# Designing a minibinder for Regulator of sigma D

The target is Regulator of sigma D, from Pseudomonadota.

Target sequence: MLEKCQSAHERWGGVSEVIDNWLEHRQKLISNFVALPNVEVRDIEGSIESFCTLMMDYLSSGHFEVYEKLLHEGSEFDDGGLEEAQKIFPRIQPTTDIALDFNDGYASLQHPTVQQIREFSFQLSKLGESLEERFALEDQLIEILHTSHRDTVMDEA

Starting minibinder: MGMMLKLALEKVTGKKDKRQLEQVVELGEIAEELANEPDAEEKLRELIREIKKELSKVTNPDVRWLFYDALLFAKQKLKEVRKRNR

The two are predicted to dock like this:
Amino acid sequence: MLEKCQSAHERWGGVSEVIDNWLEHRQKLISNFVALPNVEVRDIEGSIESFCTLMMDYLSSGHFEVYEKLLHEGSEFDDGGLEEAQKIFPRIQPTTDIALDFNDGYASLQHPTVQQIREFSFQLSKLGESLEERFALEDQLIEILHTSHRDTVMDEA
Amino acid sequence: MGMMLKLALEKVTGKKDKRQLEQVVELGEIAEELANEPDAEEKLRELIREIKKELSKVTNPDVRWLFYDALLFAKQKLKEVRKRNR
Repeated sequence: MLEKCQSAHERWGGVSEVIDNWLEHRQKLISNFVALPNVEVRDIEGSIESFCTLMMDYLSSGHFEVYEKLLHEGSEFDDGGLEEAQKIFPRIQPTTDIALDFNDGYASLQHPTVQQIREFSFQLSKLGESLEERFALEDQLIEILHTSHRDTVMDEA
Repeated sequence: MGMMLKLALEKVTGKKDKRQLEQVVELGEIAEELANEPDAEEKLRELIREIKKELSKVTNPDVRWLFYDALLFAKQKLKEVRKRNR
């Protein structure tokens, strides 16, 4: 099929732009995460809600746009990358569980008790470790399915 | 459903896994339909609970991924409905 008058280099660059925008979203997520422990008590409810919204948007962007584009690219290069990526996706799932549980527990928190605030620090640490693992796995997906193809598409240009 | 559904359909061979794939596709379609119905918010919350319940029964990683997709999709629809109702 004609790639609709686009070269392999142009299609590869388009995916790079999608990934770059997604990684900017990740940086915002990380910035909001690291700021949470220092938020004033009067602002904690709104800050947690905003963080959870940003986290859920990040997860959704991955599931509905980025992972799909990466898999589609991987399917076109037929270099074993697709099969390697399929081993990584199951490892992301436990990190999704932790993020969804955190969102369910804290996104609409109102008038938190002292116990809830104390438990929040532990849950935030657990989430942080999980997100670090997720980002590392996502970075592997990017390398395997996209970045490794840069030399191939540049040589064909 | 996109590339992940296509890959799962190619890999899955067991009857249980195939039924769960059919189920998750239906759940995603229901989520989109419910978003346009009266009482959409309550109906989507019920659907999210159902998706979570069924996800707890799924062991095949390829099928589990699609249930996570459906869950995130339903939560996204619920968010959109809440915005429209404000």

Nothing here is measured in an assay; every structure and every effect on binding is a model's prediction.

## Q76M

Binder Q76, on helix 4, only grazes target F64. Is the Q76M mutant predicted to be the better binder?

Prediction: Yes, better, and it becomes the incumbent, the design that further swaps build on. M76 rests against target M56 and S60, and binder L72 also reaches M56, although binder P61 loses its backbone hydrogen bond to target Q93. A flexible, nonpolar side chain probably suits the target's methionine better than an amide does.

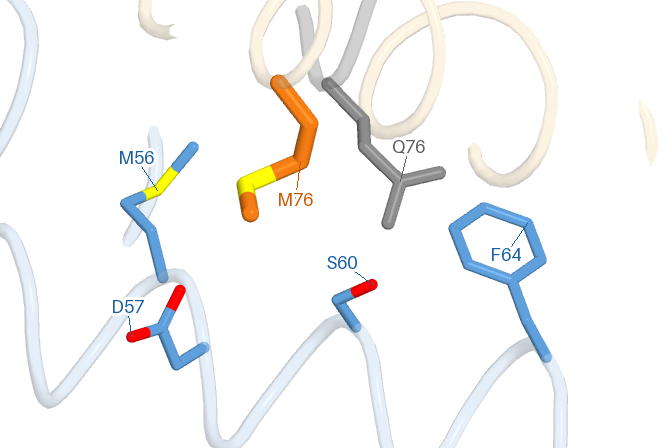
Q76M beside target M56, D57, S60 and F64, with the old side chain gray, the new one orange and target residues blue. These views use one predicted model apiece and draw its polar contacts as dashes; some don't hold up in repeat predictions, and the text doesn't count them.

## M3L + K79S

Binder M3, on helix 1, lies against target L71 and H72 and makes a backbone hydrogen bond to E68. Binder K79, on helix 4, hydrogen-bonds to target T53. Would you call M3L + K79S a gain or a loss?

Prediction: Seemingly a large loss, so the incumbent stays. L3 keeps the same partners, but S79 has no lasting contact, and binder L7 leaves target L71. Either a subtly poorer fit of branched leucine or the short reach of serine could be responsible.

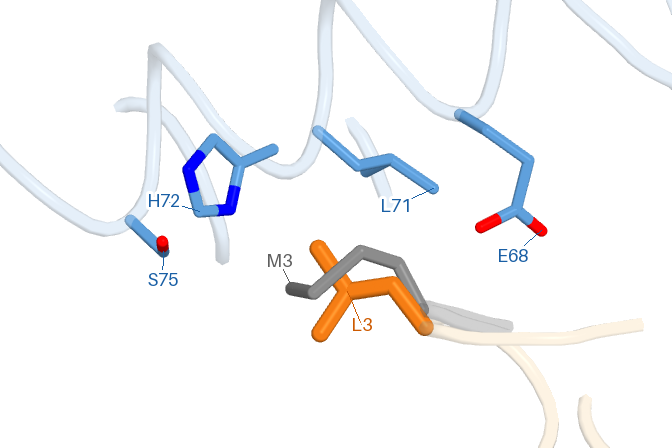
M3L with target E68, L71, H72 and S75.

## K79Q

Now binder K79, which leans on and hydrogen-bonds to target T53, changes alone. Which way does binding move with K79Q?

Prediction: It stays about flat, and lysine is retained. Q79 merely brushes target T53, M56 and D57, suggesting that neither the lysine's charge nor its hydrogen bond is essential.

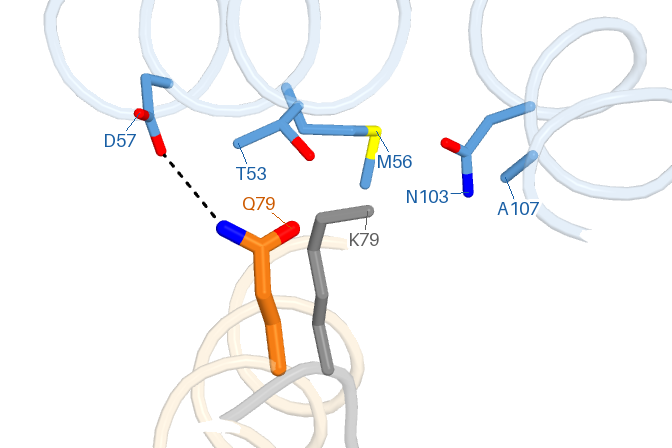
K79Q near target T53, M56 and D57.

## K11M + M76I

Binder K11, on helix 1, skims target Q86, while binder M76 sits against target M56 and S60. Is the effect of K11M + M76I on affinity positive, negative or null?

Prediction: Negative, and both swaps are dropped. M11 finds no stable partner, and I76 touches the same residues as methionine. The contacts leave the loss unexplained; stiffer, β-branched isoleucine may suit this helix less well, but K11M could also contribute.

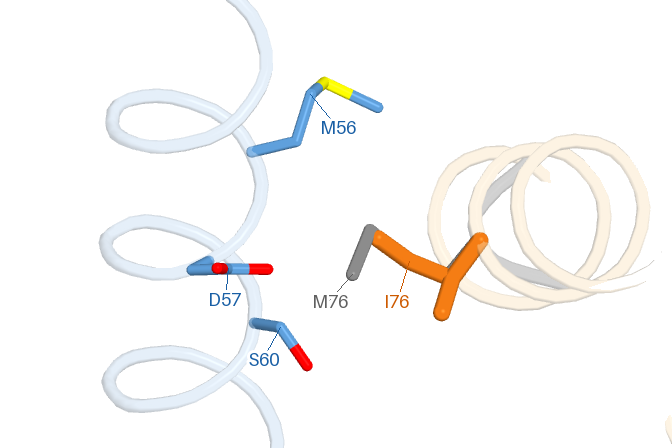
M76I against target M56, D57 and S60.

## M3E + F73L

Binder M3 covers target L71 and H72, and binder F73, on helix 4, meets target F64. Is M3E + F73L deleterious to binding?

Prediction: Yes, severely, and the incumbent stands. The mutant cannot be placed reliably on the target, so its contacts are unknown. A charge beside a target leucine and the loss of an aromatic pairing are both plausible causes.

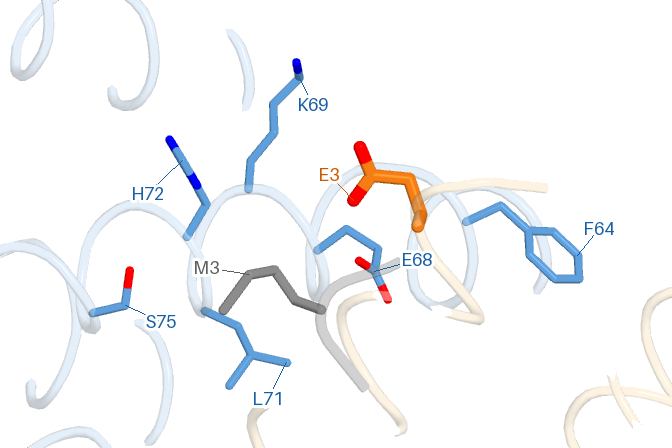
M3E, with the mutant overlaid on the incumbent's pose, near target F64, E68, L71 and H72.

## W65Q + K75Y

On helix 4, binder W65 nestles among target H63, Y67, F89, I92 and Q93. Further along, binder K75 touches target M56 and forms a salt bridge with D104. Should we expect W65Q + K75Y to bind better?

Prediction: Yes, better; both swaps join Q76M in the new incumbent. Q65 keeps contact with target F89 and hydrogen-bonds to Q93. Y75 lies across target M56, L100 and D104 and hydrogen-bonds to that aspartate, while binder R82 gains a hydrogen bond to target S108.

Tyrosine plausibly suits this mixed patch, offering a ring to the nonpolar residues and a hydroxyl to the acid. Glutamine trades broad packing for a polar bond. Because the swaps arrive together, neither can claim the gain alone.

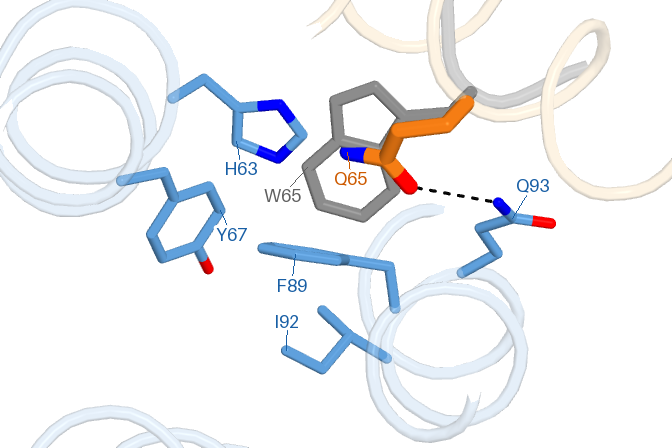
W65Q among target H63, Y67, F89, I92 and Q93.

## K79R

In this incumbent, binder K79 forms a salt bridge with target D57. In your view, is K79R a gain or a loss?

Prediction: Seemingly a wash, so K79 stays. Arginine makes the same bridge, and either positive side chain appears to serve.

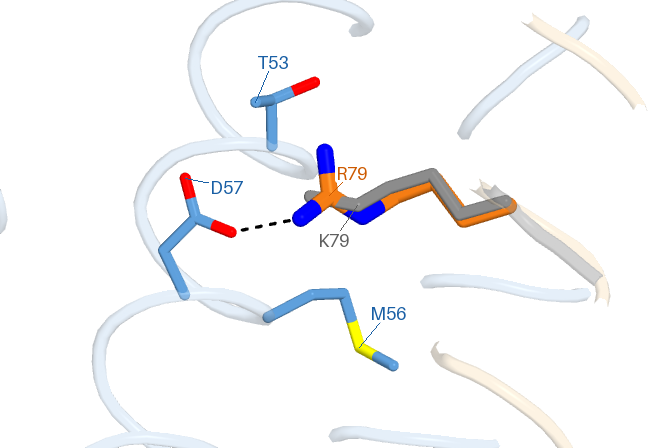
K79R beside target T53, M56 and D57.

## K11R + R49E

Binder K11 hardly reaches target Q86, and binder R49, on helix 3, has no persistent target contact. In which direction does K11R + R49E take binding?

Prediction: Nowhere much, and neither swap is kept. R11 settles against target Q86, while E49 remains uninvolved. Binder P61 and R82 lose their contacts with target P90 and S108, respectively, so small changes may cancel.

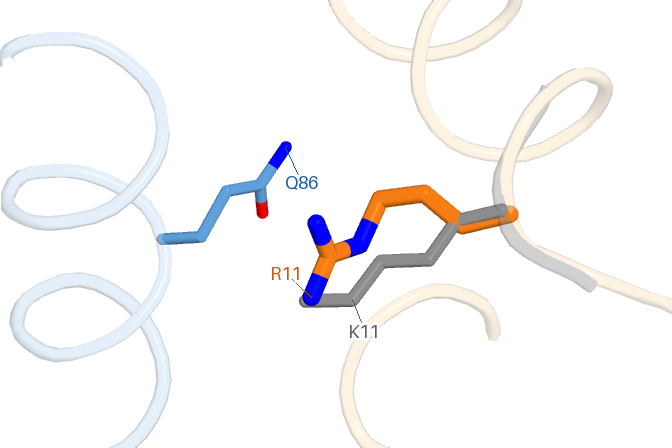
K11R next to target Q86.

## L55K

Binder L55, on helix 3, makes no regular contact with the target. Does L55K have a positive, negative or null effect on affinity?

Prediction: Essentially null, leaving the incumbent in place. K55 forms a salt bridge with target D97, and binder P61 and R64 gain hydrogen bonds to target Q93. Such polar pairs may only repay the cost of shedding their water.

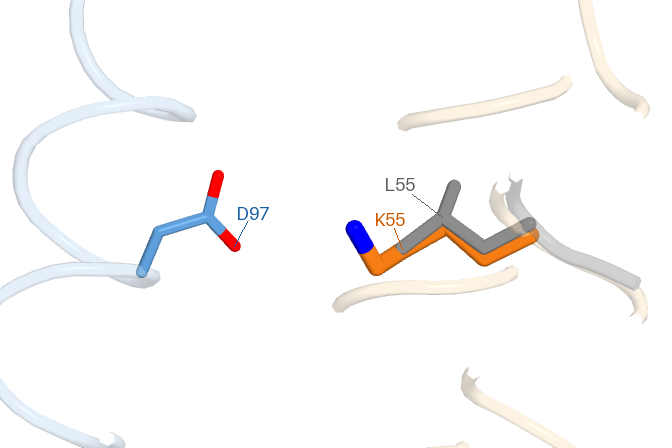
L55K next to target D97.

## F73W + Y75F

Binder F73 presses on target F64, while binder Y75 spans target M56, L100 and D104 and hydrogen-bonds to the last. Does F73W + Y75F harm binding?

Prediction: Yes, it is deleterious and is set aside. Both new rings keep their packing partners, but F75 has no hydroxyl to offer target D104. That missing bond is a likely cause, though the bulk of W73 cannot be excluded.

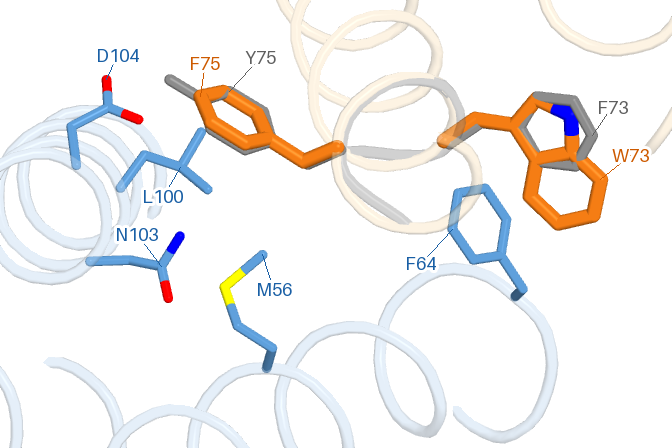
F73W + Y75F with target M56, F64, L100 and D104.

## K11Y + Y75K

Binder K11 lies at the fringe of target Q86. Binder Y75, lodged against target M56, L100 and D104, returns to its original lysine. Is K11Y + Y75K predicted to improve on the incumbent?

Prediction: No, it is far worse and is discarded. No trustworthy bound arrangement emerges. Losing the tyrosine's ring may be costly now that binder W65 is gone too, but Y11 could be disruptive in itself.

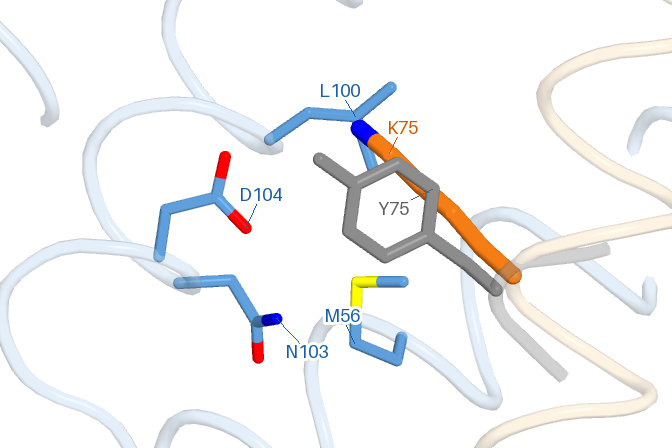
Y75K, with the mutant superimposed on the incumbent's pose, beside target M56, L100, N103 and D104.

## L72I

Binder L72, on helix 4, tucks against target L59, H63 and F64. Would you judge L72I a gain or a loss?

Prediction: Apparently neither, so leucine remains. I72 keeps target H63 and F64 and exchanges L59 for T96, while binder K11 gains a hydrogen bond to target Q86. The site seems to tolerate a different nonpolar shape of the same size.

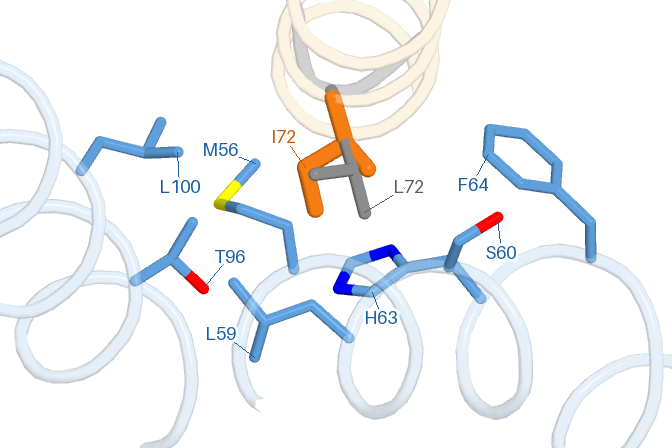
L72I among target L59, H63, F64 and T96.

## L72F

The same binder leucine, still against target L59, H63 and F64, now becomes an aromatic residue. Which way does binding move with L72F?

Prediction: Sharply downward, and the incumbent holds. F72 keeps those partners and adds target M56, T96 and L100. However, binder Y75 no longer packs against target D104, and binder M76 loses target M56. The larger ring probably crowds its neighbors, so touching more of the target need not mean fitting it better.

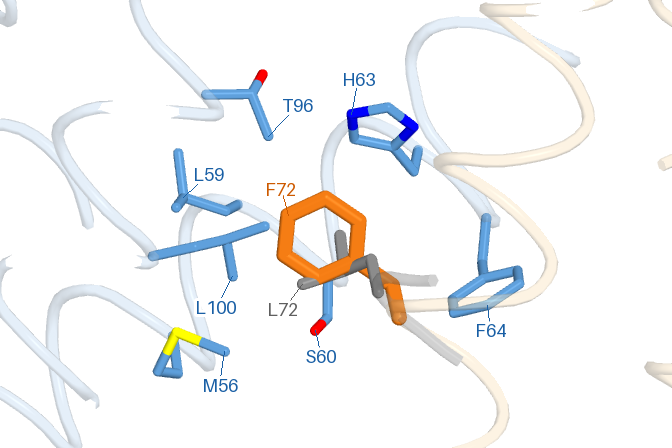
L72F surrounded by target M56, L59, H63, F64, T96 and L100.

## K79R + R82K

On helix 4, binder K79 pairs with target D57, and binder R82 hydrogen-bonds to target S108. Is the effect of K79R + R82K positive, negative or null?

Prediction: About null, and the pair is not adopted. K82 preserves the hydrogen bond, while R79 gives up the salt bridge to lie on target T53 and M56. That bridge therefore looks replaceable.

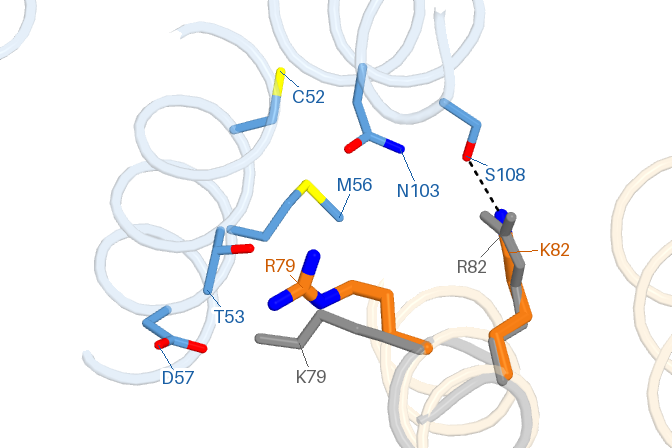
K79R + R82K near target T53, M56, D57 and S108.

## Y68D

Binder Y68, on helix 4, stretches over target Q93, T96 and D97, hydrogen-bonding to D97. Is Y68D detrimental to binding?

Prediction: Yes, detrimental, so tyrosine stays. D68 hydrogen-bonds to target Q93 and touches T96 and L100, but it brings a negative charge close to D97. Repulsion and the loss of the ring probably outweigh a new salt bridge from binder R64 to target D97.

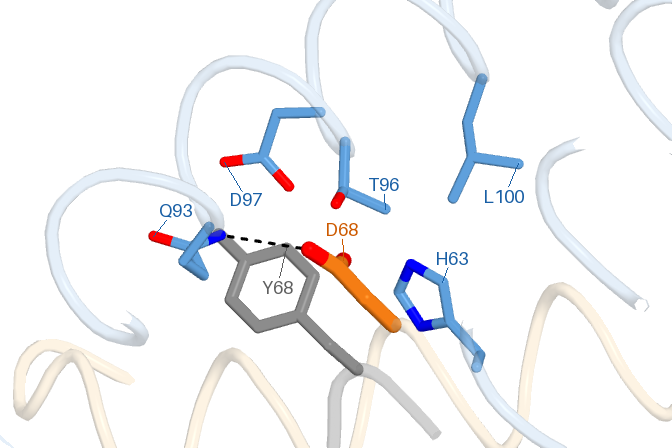
Y68D with target Q93, T96, D97 and L100.

## R64H

Binder R64, on helix 4, makes only glancing contact with target Q93. Is the R64H mutant expected to be the better binder?

Prediction: No, worse, and arginine is kept. H64 both rests on target Q93 and hydrogen-bonds to it, so the contacts do not account for the decline.

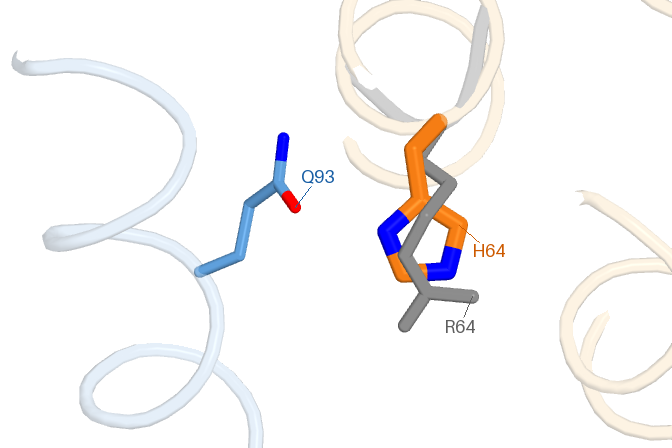
R64H beside target Q93.

## L72A

Binder L72 fills the space beside target L59, H63 and F64. Would you expect a gain or a loss from L72A?

Prediction: Seemingly a loss, and the incumbent is unchanged. A72 still meets target H63 and F64 but falls short of L59, and binder M76 slips off target M56. Alanine probably underfills a site that isoleucine fits and phenylalanine overfills.

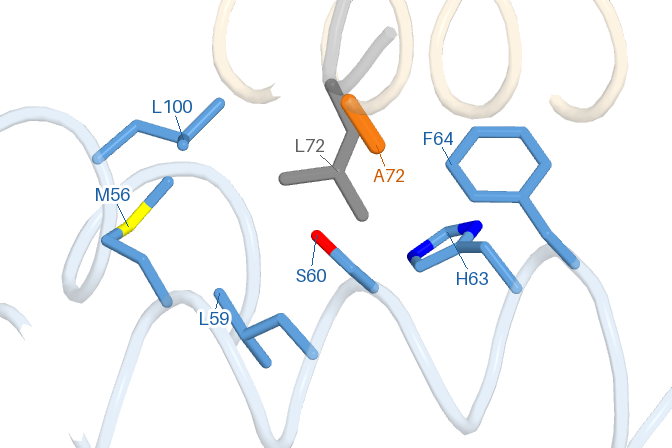
L72A facing target M56, L59, H63 and F64.

## Q76M + W65Q + K75Y: what the target wants

The best design overall carries Q76M + W65Q + K75Y. It is predicted to bind far better than the starting design, with a confidently modelled interface.

Final sequence: MGMMLKLALEKVTGKKDKRQLEQVVELGEIAEELANEPDAEEKLRELIREIKKELSKVTNPDVRQLFYDALLFAYMKLKEVRKRNR

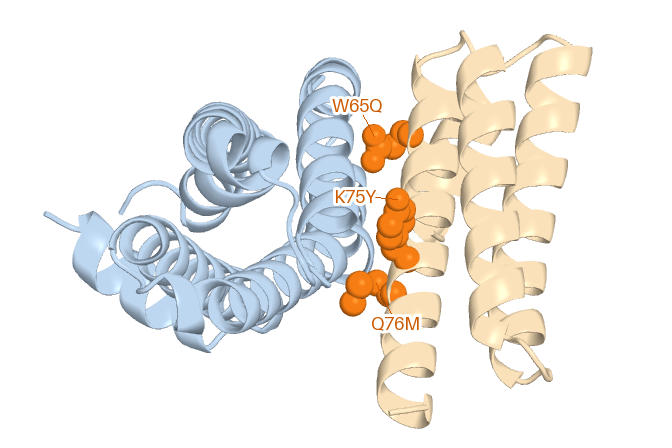
The final complex, with the target pale blue, the binder pale orange and the side chains from Q76M + W65Q + K75Y as orange spheres.

The predictions favor an interface carried mainly by binder helix 4. Position 72 calls for a medium-sized aliphatic side chain, leucine or isoleucine, against target H63 and F64. Methionine at 76, on target M56 and S60, is the only swap predicted to help on its own. Tyrosines at 68 and 75 combine ring packing with hydrogen bonds to target D97 and D104, although Y75 is favored as a pair with binder Q65, which bonds to target Q93.

Binder F73 covers target F64, and helix 1 adds nonpolar M3, M4 and L7 around target L71. Keeping binder M3 and F73 looks prudent, though they change only in double mutants. Position 79 seems more permissive, accepting glutamine or arginine.

The predictions argue against phenylalanine or alanine at binder position 72, aspartate at 68 beside target D97, and histidine at 64. They give no clear reward for an extra salt bridge from position 55. On the whole, they favor side chains matched to the size and polarity of each patch over those that simply add contacts.